# Interface substitutions in a minibinder against a Cro/C1-type helix-turn-helix domain

Target, a Cro/C1-type helix-turn-helix domain from Eubacteriales: MRYRLKEARLKRQLTQQEVATYIGISQRNYCDIERNKSNPSWTVAQRLENFFGVPASELLAEGEEEPV

Starting binder, 94 residues: SRPAYELERLINSFNVVLKLLKQGVAEGRDEETPKKYYREMISLAKQVDEKLKEIKKKKIKLTKKNKEMVKKHREELKKNKEPLKKALGLEGEQ

Structure prediction before any mutation:
Amino acid sequence: MRYRLKEARLKRQLTQQEVATYIGISQRNYCDIERNKSNPSWTVAQRLENFFGVPASELLAEGEEEPV
Amino acid sequence: SRPAYELERLINSFNVVLKLLKQGVAEGRDEETPKKYYREMISLAKQVDEKLKEIKKKKIKLTKKNKEMVKKHREELKKNKEPLKKALGLEGEQ
């Protein structure tokens, strides 16, 4: 799971389809990226960084929510 | 522990930027974005070192997984830093 990417999307109250539309990929492809099932292309990684205003290194790092 | 969790996140972020950097160098269509990622890679490596100093100072025991992640991180940094620096024309930077 790319928890920071999911967190960034949810903070903006966006669906996976809405993010996918903004960055120009399918909802399935975005879902797989968020779940760490696939990696984005260079171009898609740049669009995510620009859209969220968060470094791609942070958005795309595998990880879970910090345990309580 | 929180420092160990943060160490993992920093190393994972380092691995992402290293992968993107290699892709950017291989594509060769943009010069400035790969340079930005190189500098980010170096910044993340410094943050990993600082986190390890904190972990040692606080006497936090790392798991076997975390120790292996640190070992691999150091190997990747050593292997890639100078070739990428040279490929990007950044001789004279850290």
């Amino acid at each position: 799971m790319r928890y920071r990417l999911k967190e960034a999307r949810l903070k903006r109250q966006l669906t996976q389809q809405e993010v996918a539309t903004y960055i120009g990929i399918s909802q399935r492809n975005y879902c797989d990226i968020e779940r760490n099932k696939s990696n984005p292309s260079w171009t898609v990684a740049q669009r995510l960084e620009n859209f969220f205003g968060v470094p791609a290194s942070e958005l795309l790092a595998e990880g879970e929510e910090e345990p309580v | 522990s929180r420092p160990a969790y943060e160490l993992e996140r920093l190393i994972n972020s380092f691995n992402v930027v290293l992968k993107l950097l290699k892709q950017g160098v291989a594509e060769g269509r943009d010069e400035e974005t790969p340079k930005k990622y190189y500098r980010e890679m170096i910044s993340l490596a410094k943050q990993v070192d600082e986190k390890l100093k904190e972990i040692k100072k606080k006497k936090i025991k790392l798991t076997k997984k975390n120790k292996e992640m640190v070992k691999k991180h150091r190997e990747e940094l050593k292997k890639n830093k100078e070739p990428l620096k040279k490929a990007l024309g950044l001789e004279g930077e850290q």

The target site comprises a nonpolar patch (Trp42, Ala45, Leu60, Ala61), polar neighbours (Gln46, Glu49, Ser57) and an acidic tail (Glu62 to Pro67). Binder helix 1 runs from the tail to Trp42, while helix 2 meets Trp42 and the polar residues.

All structures and binding outcomes here are predicted, not measured. Each mutant is built on and compared with the template, the best design so far.

## Mutant 1

Arg2Lys/Arg9Lys/Ser13Arg/Lys22Leu alters binder helix 1. Arg2 forms a salt bridge with target Glu66, Arg9 lies against the like-charged target Arg4, and Ser13 hydrogen-bonds to the target Ser57 backbone; Lys22 has no stable partner.

The mutant is predicted to bind more loosely than the template. Lys2 keeps the salt bridge and Lys9 leaves the target, while Arg13 rests on target Ser57 and Glu58 without the backbone bond. That loss may contribute, although no substitution is isolated.

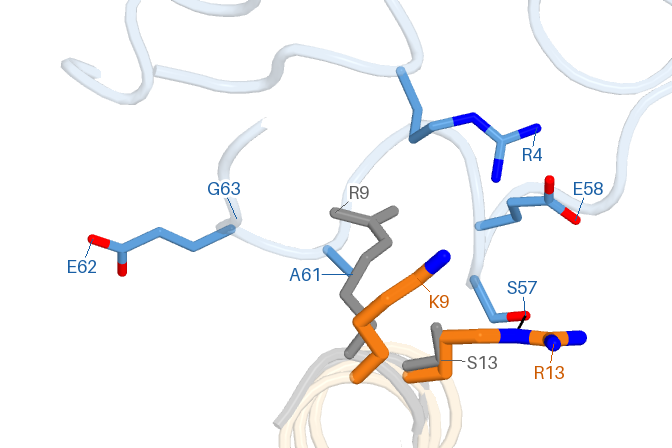
Ser13Arg and Arg9Lys (old side chains gray, new orange) near target Arg4, Ser57 and Glu58 (blue). Only one of the repeated predictions is pictured each time, with dashes for its possible hydrogen bonds; the text follows the consensus of the predictions, so the two can differ.

## Mutant 2

Arg29Gln replaces a binder loop residue that has no lasting target contact. Taken on its own, it appears binding-neutral in the model. Gln29 also finds no partner, which probably explains the indifference, and the template stays.

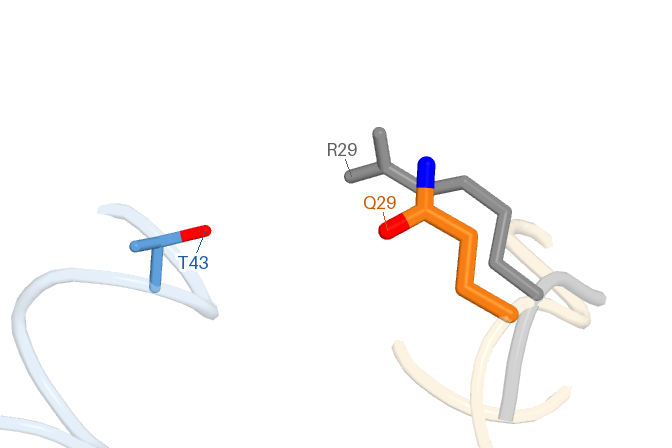
Arg29Gln near target Thr43.

## Mutant 3

Arg9Lys/Gly24Ala/Lys36Glu/His73Gln spans three binder helices. Arg9 adjoins target Arg4, Gly24 grazes target Trp42, and Lys36 pairs with target Glu49; His73 makes no steady contact.

Predicted affinity declines sharply, and no reliable complex emerges. Reversing the charge opposite target Glu49 is a plausible cause, though the other substitutions may contribute.

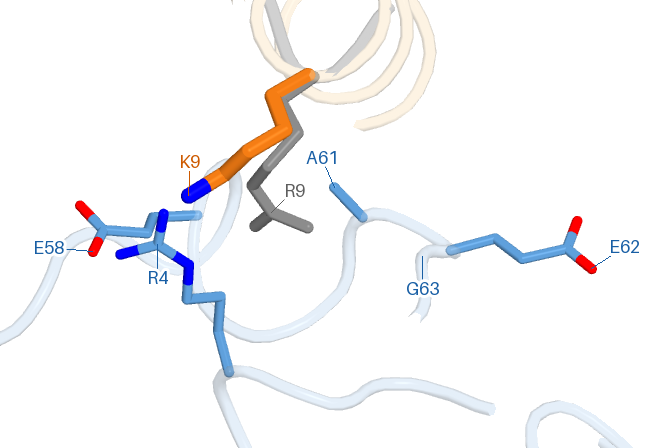
Arg9Lys, overlaid on the template's pose, near target Arg4, Glu58 and Glu62.

## Mutant 4

Asn12Lys/Leu21Ile/Arg29Gln/Glu40Phe replaces two hydrogen-bonding binder residues: Asn12 bonds to the target Glu62 backbone, and Glu40 to target Ser57. Leu21 only brushes target Trp42, and Arg29 is unengaged.

The combination is predicted to hinder binding severely, leaving the binder's placement uncertain. Since Arg29Gln alone is neutral, suspicion falls mainly on the hydrogen-bonding positions, particularly as a phenyl ring cannot stand in for a carboxylate.

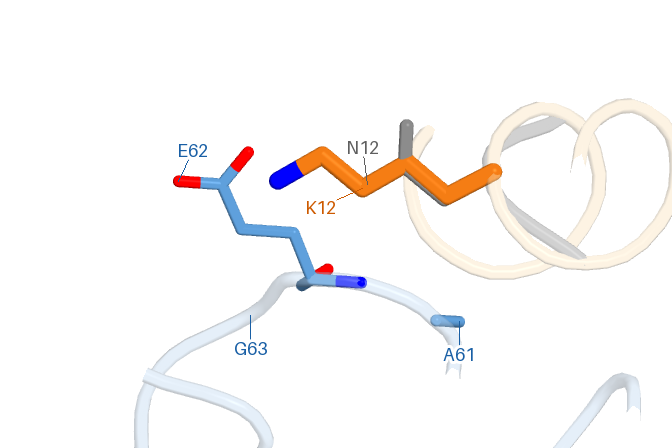
Asn12Lys, overlaid on the template's pose, near target Ala61, Glu62 and Gly63.

## Mutant 5

Pro34Phe changes a residue of binder helix 2 that rests on target Trp42. Swapping it in is expected to leave an equally good binder, so the template stays. Phe34 makes no stable contact, and binder Arg29 replaces Glu27 against the tryptophan, suggesting that the proline's contact is dispensable.

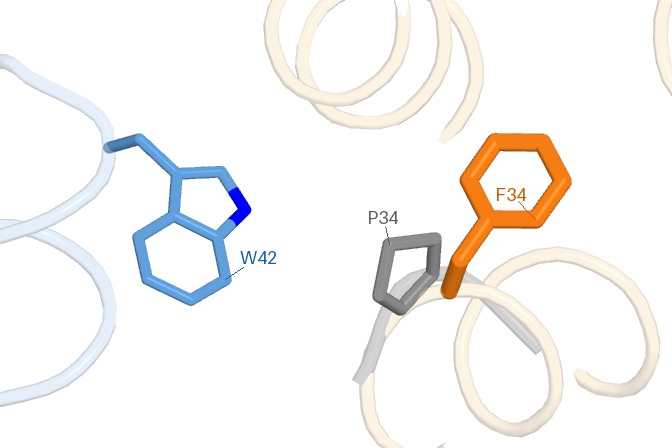
Pro34Phe near target Trp42.

## Mutant 6

Thr33Ile changes another residue of binder helix 2 lying against target Trp42. The mutant is predicted to bind more tightly and becomes the template.

Ile33 keeps the contact, and its larger, wholly nonpolar side chain probably suits the indole ring better than threonine does. Binder Arg29 again replaces Glu27 on the ring, but that exchange brings no gain in mutant 5.

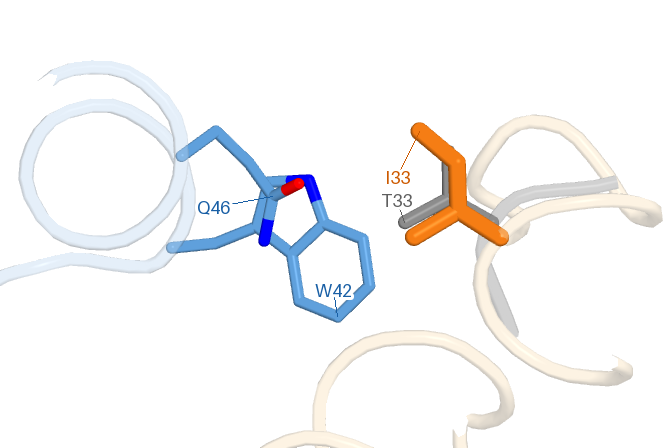
Thr33Ile near target Trp42 and Gln46.

## Mutant 7

Lys36Arg replaces the binder's salt-bridge partner for target Glu49. By itself, it appears neutral for predicted binding and is not retained. Arg36 forms the same bridge, so either positive side chain seems adequate.

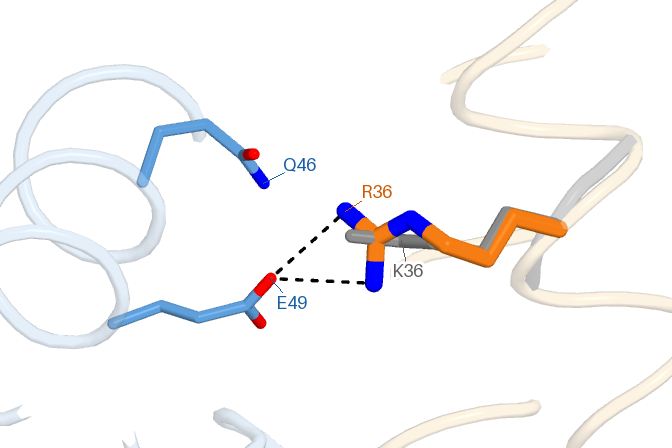
Lys36Arg near target Gln46 and Glu49.

## Mutant 8

In Arg2Lys/Ile33Asn/Tyr37Phe/Lys79Val, the outgoing binder Arg2 pairs with target Glu66, while Ile33 and Tyr37 cover target Trp42. Tyr37 also hydrogen-bonds to target Gln46 and Glu49; Lys79, in helix 3, has no regular partner.

Computed affinity declines. Lys2 and Asn33 make only marginal contact, Phe37 stays on the tryptophan without its hydrogen bonds, and binder Leu20 leaves that ring. Reduced nonpolar cover and the missing tyrosine hydroxyl are both likely costs, but they cannot be separated.

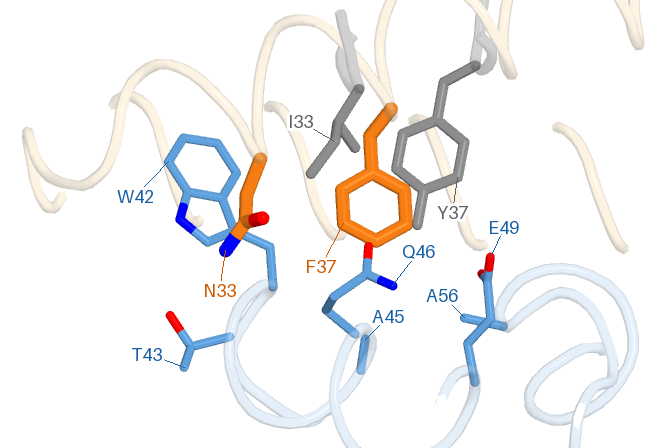
Tyr37Phe and Ile33Asn near target Trp42, Gln46 and Glu49.

## Mutant 9

Arg9Lys/Ser13Arg/Leu20Ile/Gly24Ala alters binder helix 1. Arg9 sits near target Arg4, Ser13 bonds to the target Ser57 backbone, and Leu20 contacts target Trp42, which Gly24 skims.

The set is predicted to hinder binding. Ile20 and Ala24 both meet the tryptophan, but binder Pro34 and Tyr37 lose it, and Lys9 is unengaged. Arg13 bonds to target Ser57, though no longer to its backbone. As in mutant 1, binder Asn12 stops packing against target Ala61, so a bulky residue 13 may shift the helix.

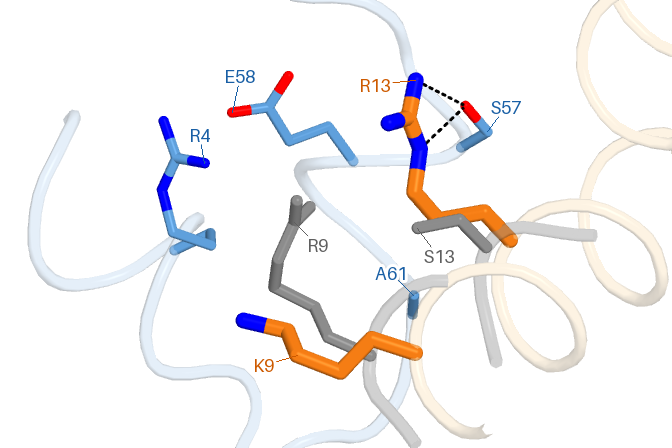
Ser13Arg and Arg9Lys near target Arg4, Ser57, Glu58 and Ala61.

## Mutant 10

Lys19Leu/Glu27Tyr/Arg29Ser/Glu40Tyr covers binder helices 1 and 2 and the intervening loop. Lys19 and Glu27 lightly touch target Asn39 and Trp42, respectively; Arg29 lies on that tryptophan, and Glu40 bonds to target Ser57.

These substitutions are expected to leave a much weaker binder. All four new residues nevertheless contact the same partners, and Tyr40 keeps a hydrogen bond. Binder Ser13 loses its backbone bond while Arg9 gains a salt bridge to target Glu58. The contacts do not readily explain so large a decline, although losing the carboxylate at position 40 may matter.

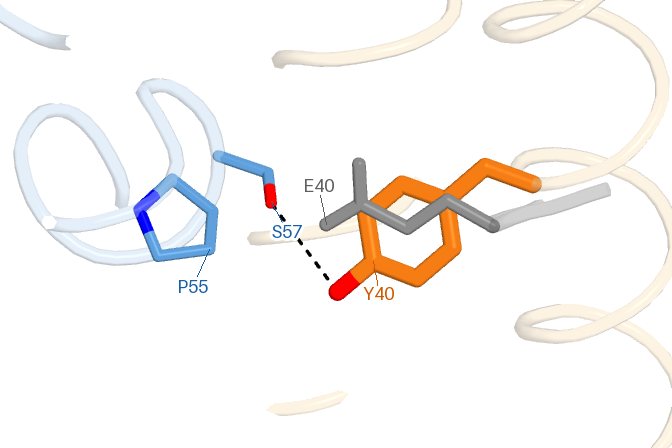
Glu40Tyr near target Pro55 and Ser57.

## Mutant 11

Val16Leu/Gly24Tyr/Arg29Val/Lys36Asn replaces binder Val16, nestled among target Ser57, Leu60 and Ala61. Gly24 and Arg29 border target Trp42, and Lys36 pairs with target Glu49.

Binding is predicted to be far looser than the template's, with no dependable docking arrangement. Crowding at positions 16 and 24 or loss of the salt bridge could be responsible.

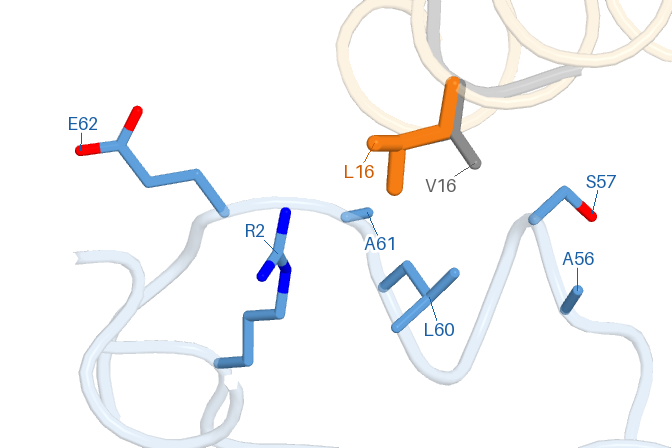
Val16Leu, overlaid on the template's pose, near target Ser57, Leu60 and Ala61.

## Mutant 12

Glu40His replaces the carboxylate on binder helix 2 that hydrogen-bonds to target Ser57. Taken alone, it appears to disfavor binding strongly in the model.

His40 only skirts target Pro55 and Ser57, and the bond disappears. Because Tyr40 retains a bond in the poorly performing mutant 10, glutamate's charge or geometry may matter beyond hydrogen bonding alone.

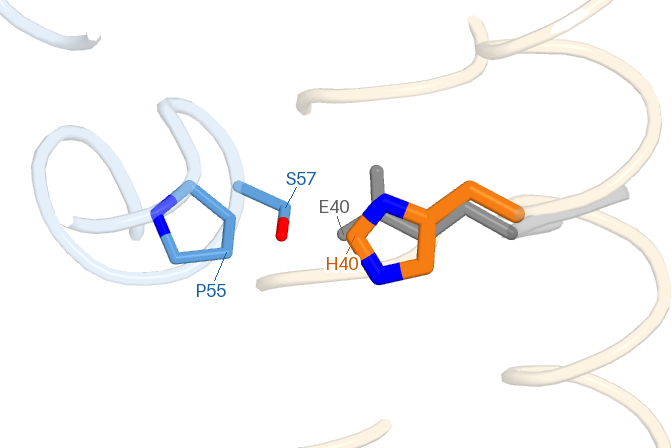
Glu40His near target Pro55 and Ser57.

## Mutant 13

Tyr5Trp/Arg29Gln/Pro34Lys/Lys36Arg alters both ends of the interface. Binder Tyr5 lies along target Glu65 to Pro67 and bonds to the Glu64 backbone. Arg29 and Pro34 contact target Trp42, and Lys36 pairs with target Glu49.

Predicted affinity improves, and all four substitutions enter the template. Trp5 and Arg36 preserve their predecessors' contacts. Gln29 adds a hydrogen bond to target Trp42, from which Lys34 and Leu20 withdraw, and binder Ile33 now also reaches target Gln46. Helix 2 may sit more snugly, but no single substitution can be credited.

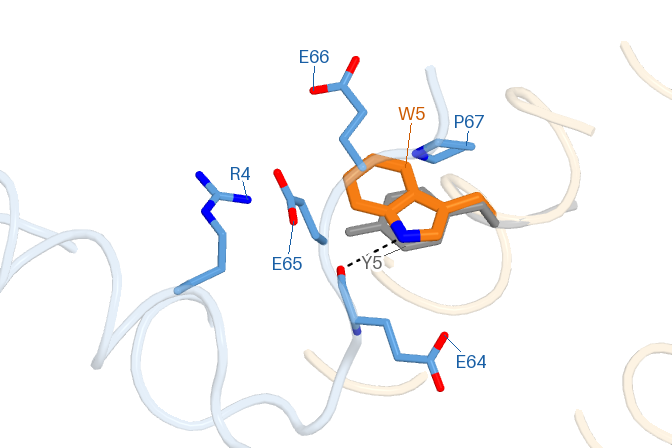
Tyr5Trp near target Arg4 and Glu64 to Pro67.

## Mutant 14

Arg2His/Gln23Asp/Ile33Phe/Glu40Tyr replaces binder Arg2, which holds target Glu66 and Pro67, and Gln23, which grazes target Pro40 to Trp42. Ile33 rests on target Trp42 and Gln46, and Glu40 bonds to target Ser57.

The combination greatly hinders modelled binding, and no trustworthy pose results. Losing Glu40 could suffice, judging from mutant 12, so the effect of the larger Phe33 remains unknown.

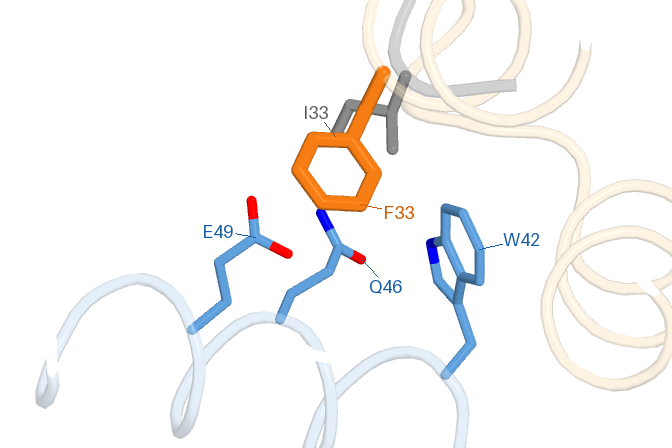
Ile33Phe near target Trp42, Gln46 and Glu49.

## Mutant 15

Gln29Arg reverts the binder loop residue that touches and hydrogen-bonds to target Trp42. The swap is expected to leave an equally good binder, and Gln29 stays. Arg29 packs against the ring without the bond, which suggests that the bond adds little.

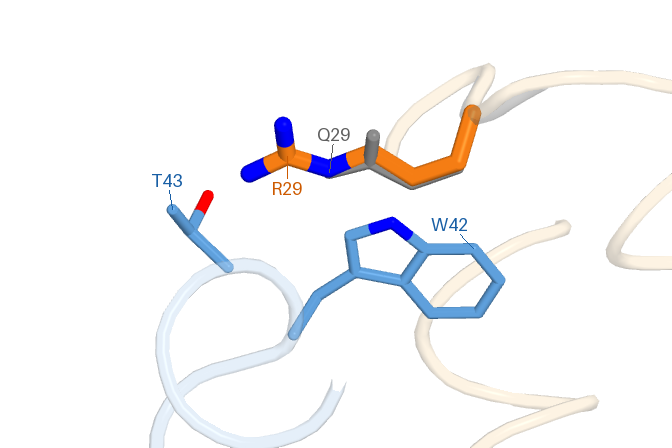
Gln29Arg near target Trp42 and Thr43.

## Mutant 16

Trp5Tyr reverts the binder's aromatic residue lying along target Glu64 to Pro67. Predicted binding is on par with the template, which keeps Trp5. Tyr5 covers the same stretch and adds a bond to the target Glu66 backbone, so either ring seems to serve.

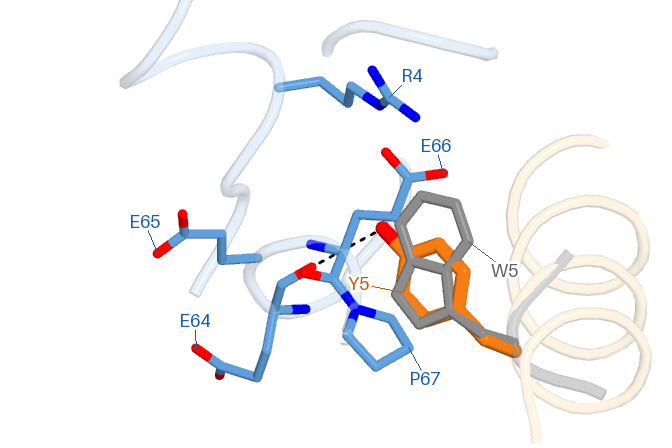
Trp5Tyr near target Arg4 and Glu64 to Pro67.

## Mutant 17

Trp5Tyr/Gln29Lys/Ile33His/Lys34Met combines that reversion at the target's tail with changes around target Trp42. Binder Gln29 bonds to this ring, Ile33 covers it and target Gln46, and Lys34 scarcely reaches it.

Together, the substitutions appear to disfavor binding in the model. Tyr5 holds the tail, and Lys29 and Met34 contact the tryptophan. His33 leaves it and bonds to target Gln46, while binder Arg36 loses its bridge to target Glu49. With Trp5Tyr neutral alone, a polar residue 33 is a likely but unproven cause.

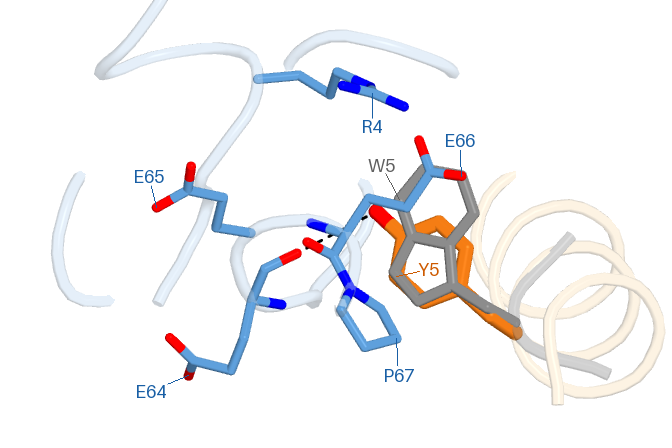
Trp5Tyr beside target Glu64, Glu65, Glu66 and Pro67.

## Final design and target preferences

Mutant 13 is the best design overall: SRPAWELERLINSFNVVLKLLKQGVAEGQDEEIKKRYYREMISLAKQVDEKLKEIKKKKIKLTKKNKEMVKKHREELKKNKEPLKKALGLEGEQ

It carries Tyr5Trp/Arg29Gln/Thr33Ile/Pro34Lys/Lys36Arg and is predicted to bind far better than the starting binder, with a confidently modelled interface. Only Thr33Ile shows a benefit in isolation. Single exchanges at positions 5, 29 and 36 are neutral, so the later gain may reflect Pro34Lys, never tested alone, or the combination.

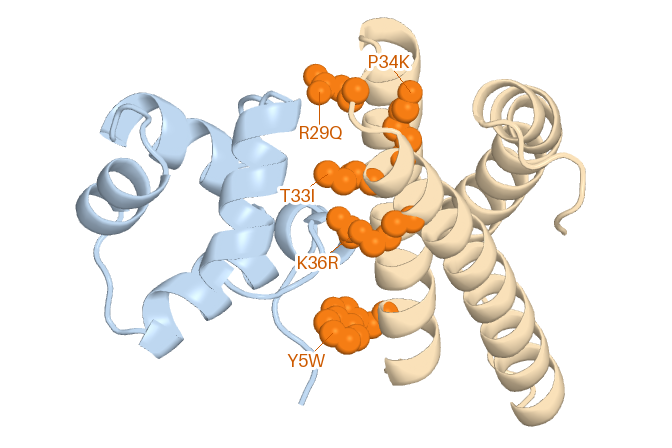
The final complex, with the target pale blue, the binder pale orange and side chains that differ from the start as orange spheres.

The predictions most clearly favor two binder residues: a nonpolar isoleucine at 33 against target Trp42, and glutamate at 40 facing target Ser57. They accept lysine or arginine at 36 opposite target Glu49, tyrosine or tryptophan at 5 along the target's tail, and arginine or glutamine at 29.

Less directly, combined substitutions favor keeping binder Arg2 for target Glu66, Asn12 and the small Ser13 for bonds to the target backbone, the compact Val16 against target Leu60 and Ala61, and Tyr37 for target Trp42 and Gln46. The predictions argue against replacing Glu40 and, more tentatively, against polar residues at 33, bulk at 13 or 16 and negative charge at 36. Extra contacts around target Trp42 are not expected to help when they come at the expense of these interactions.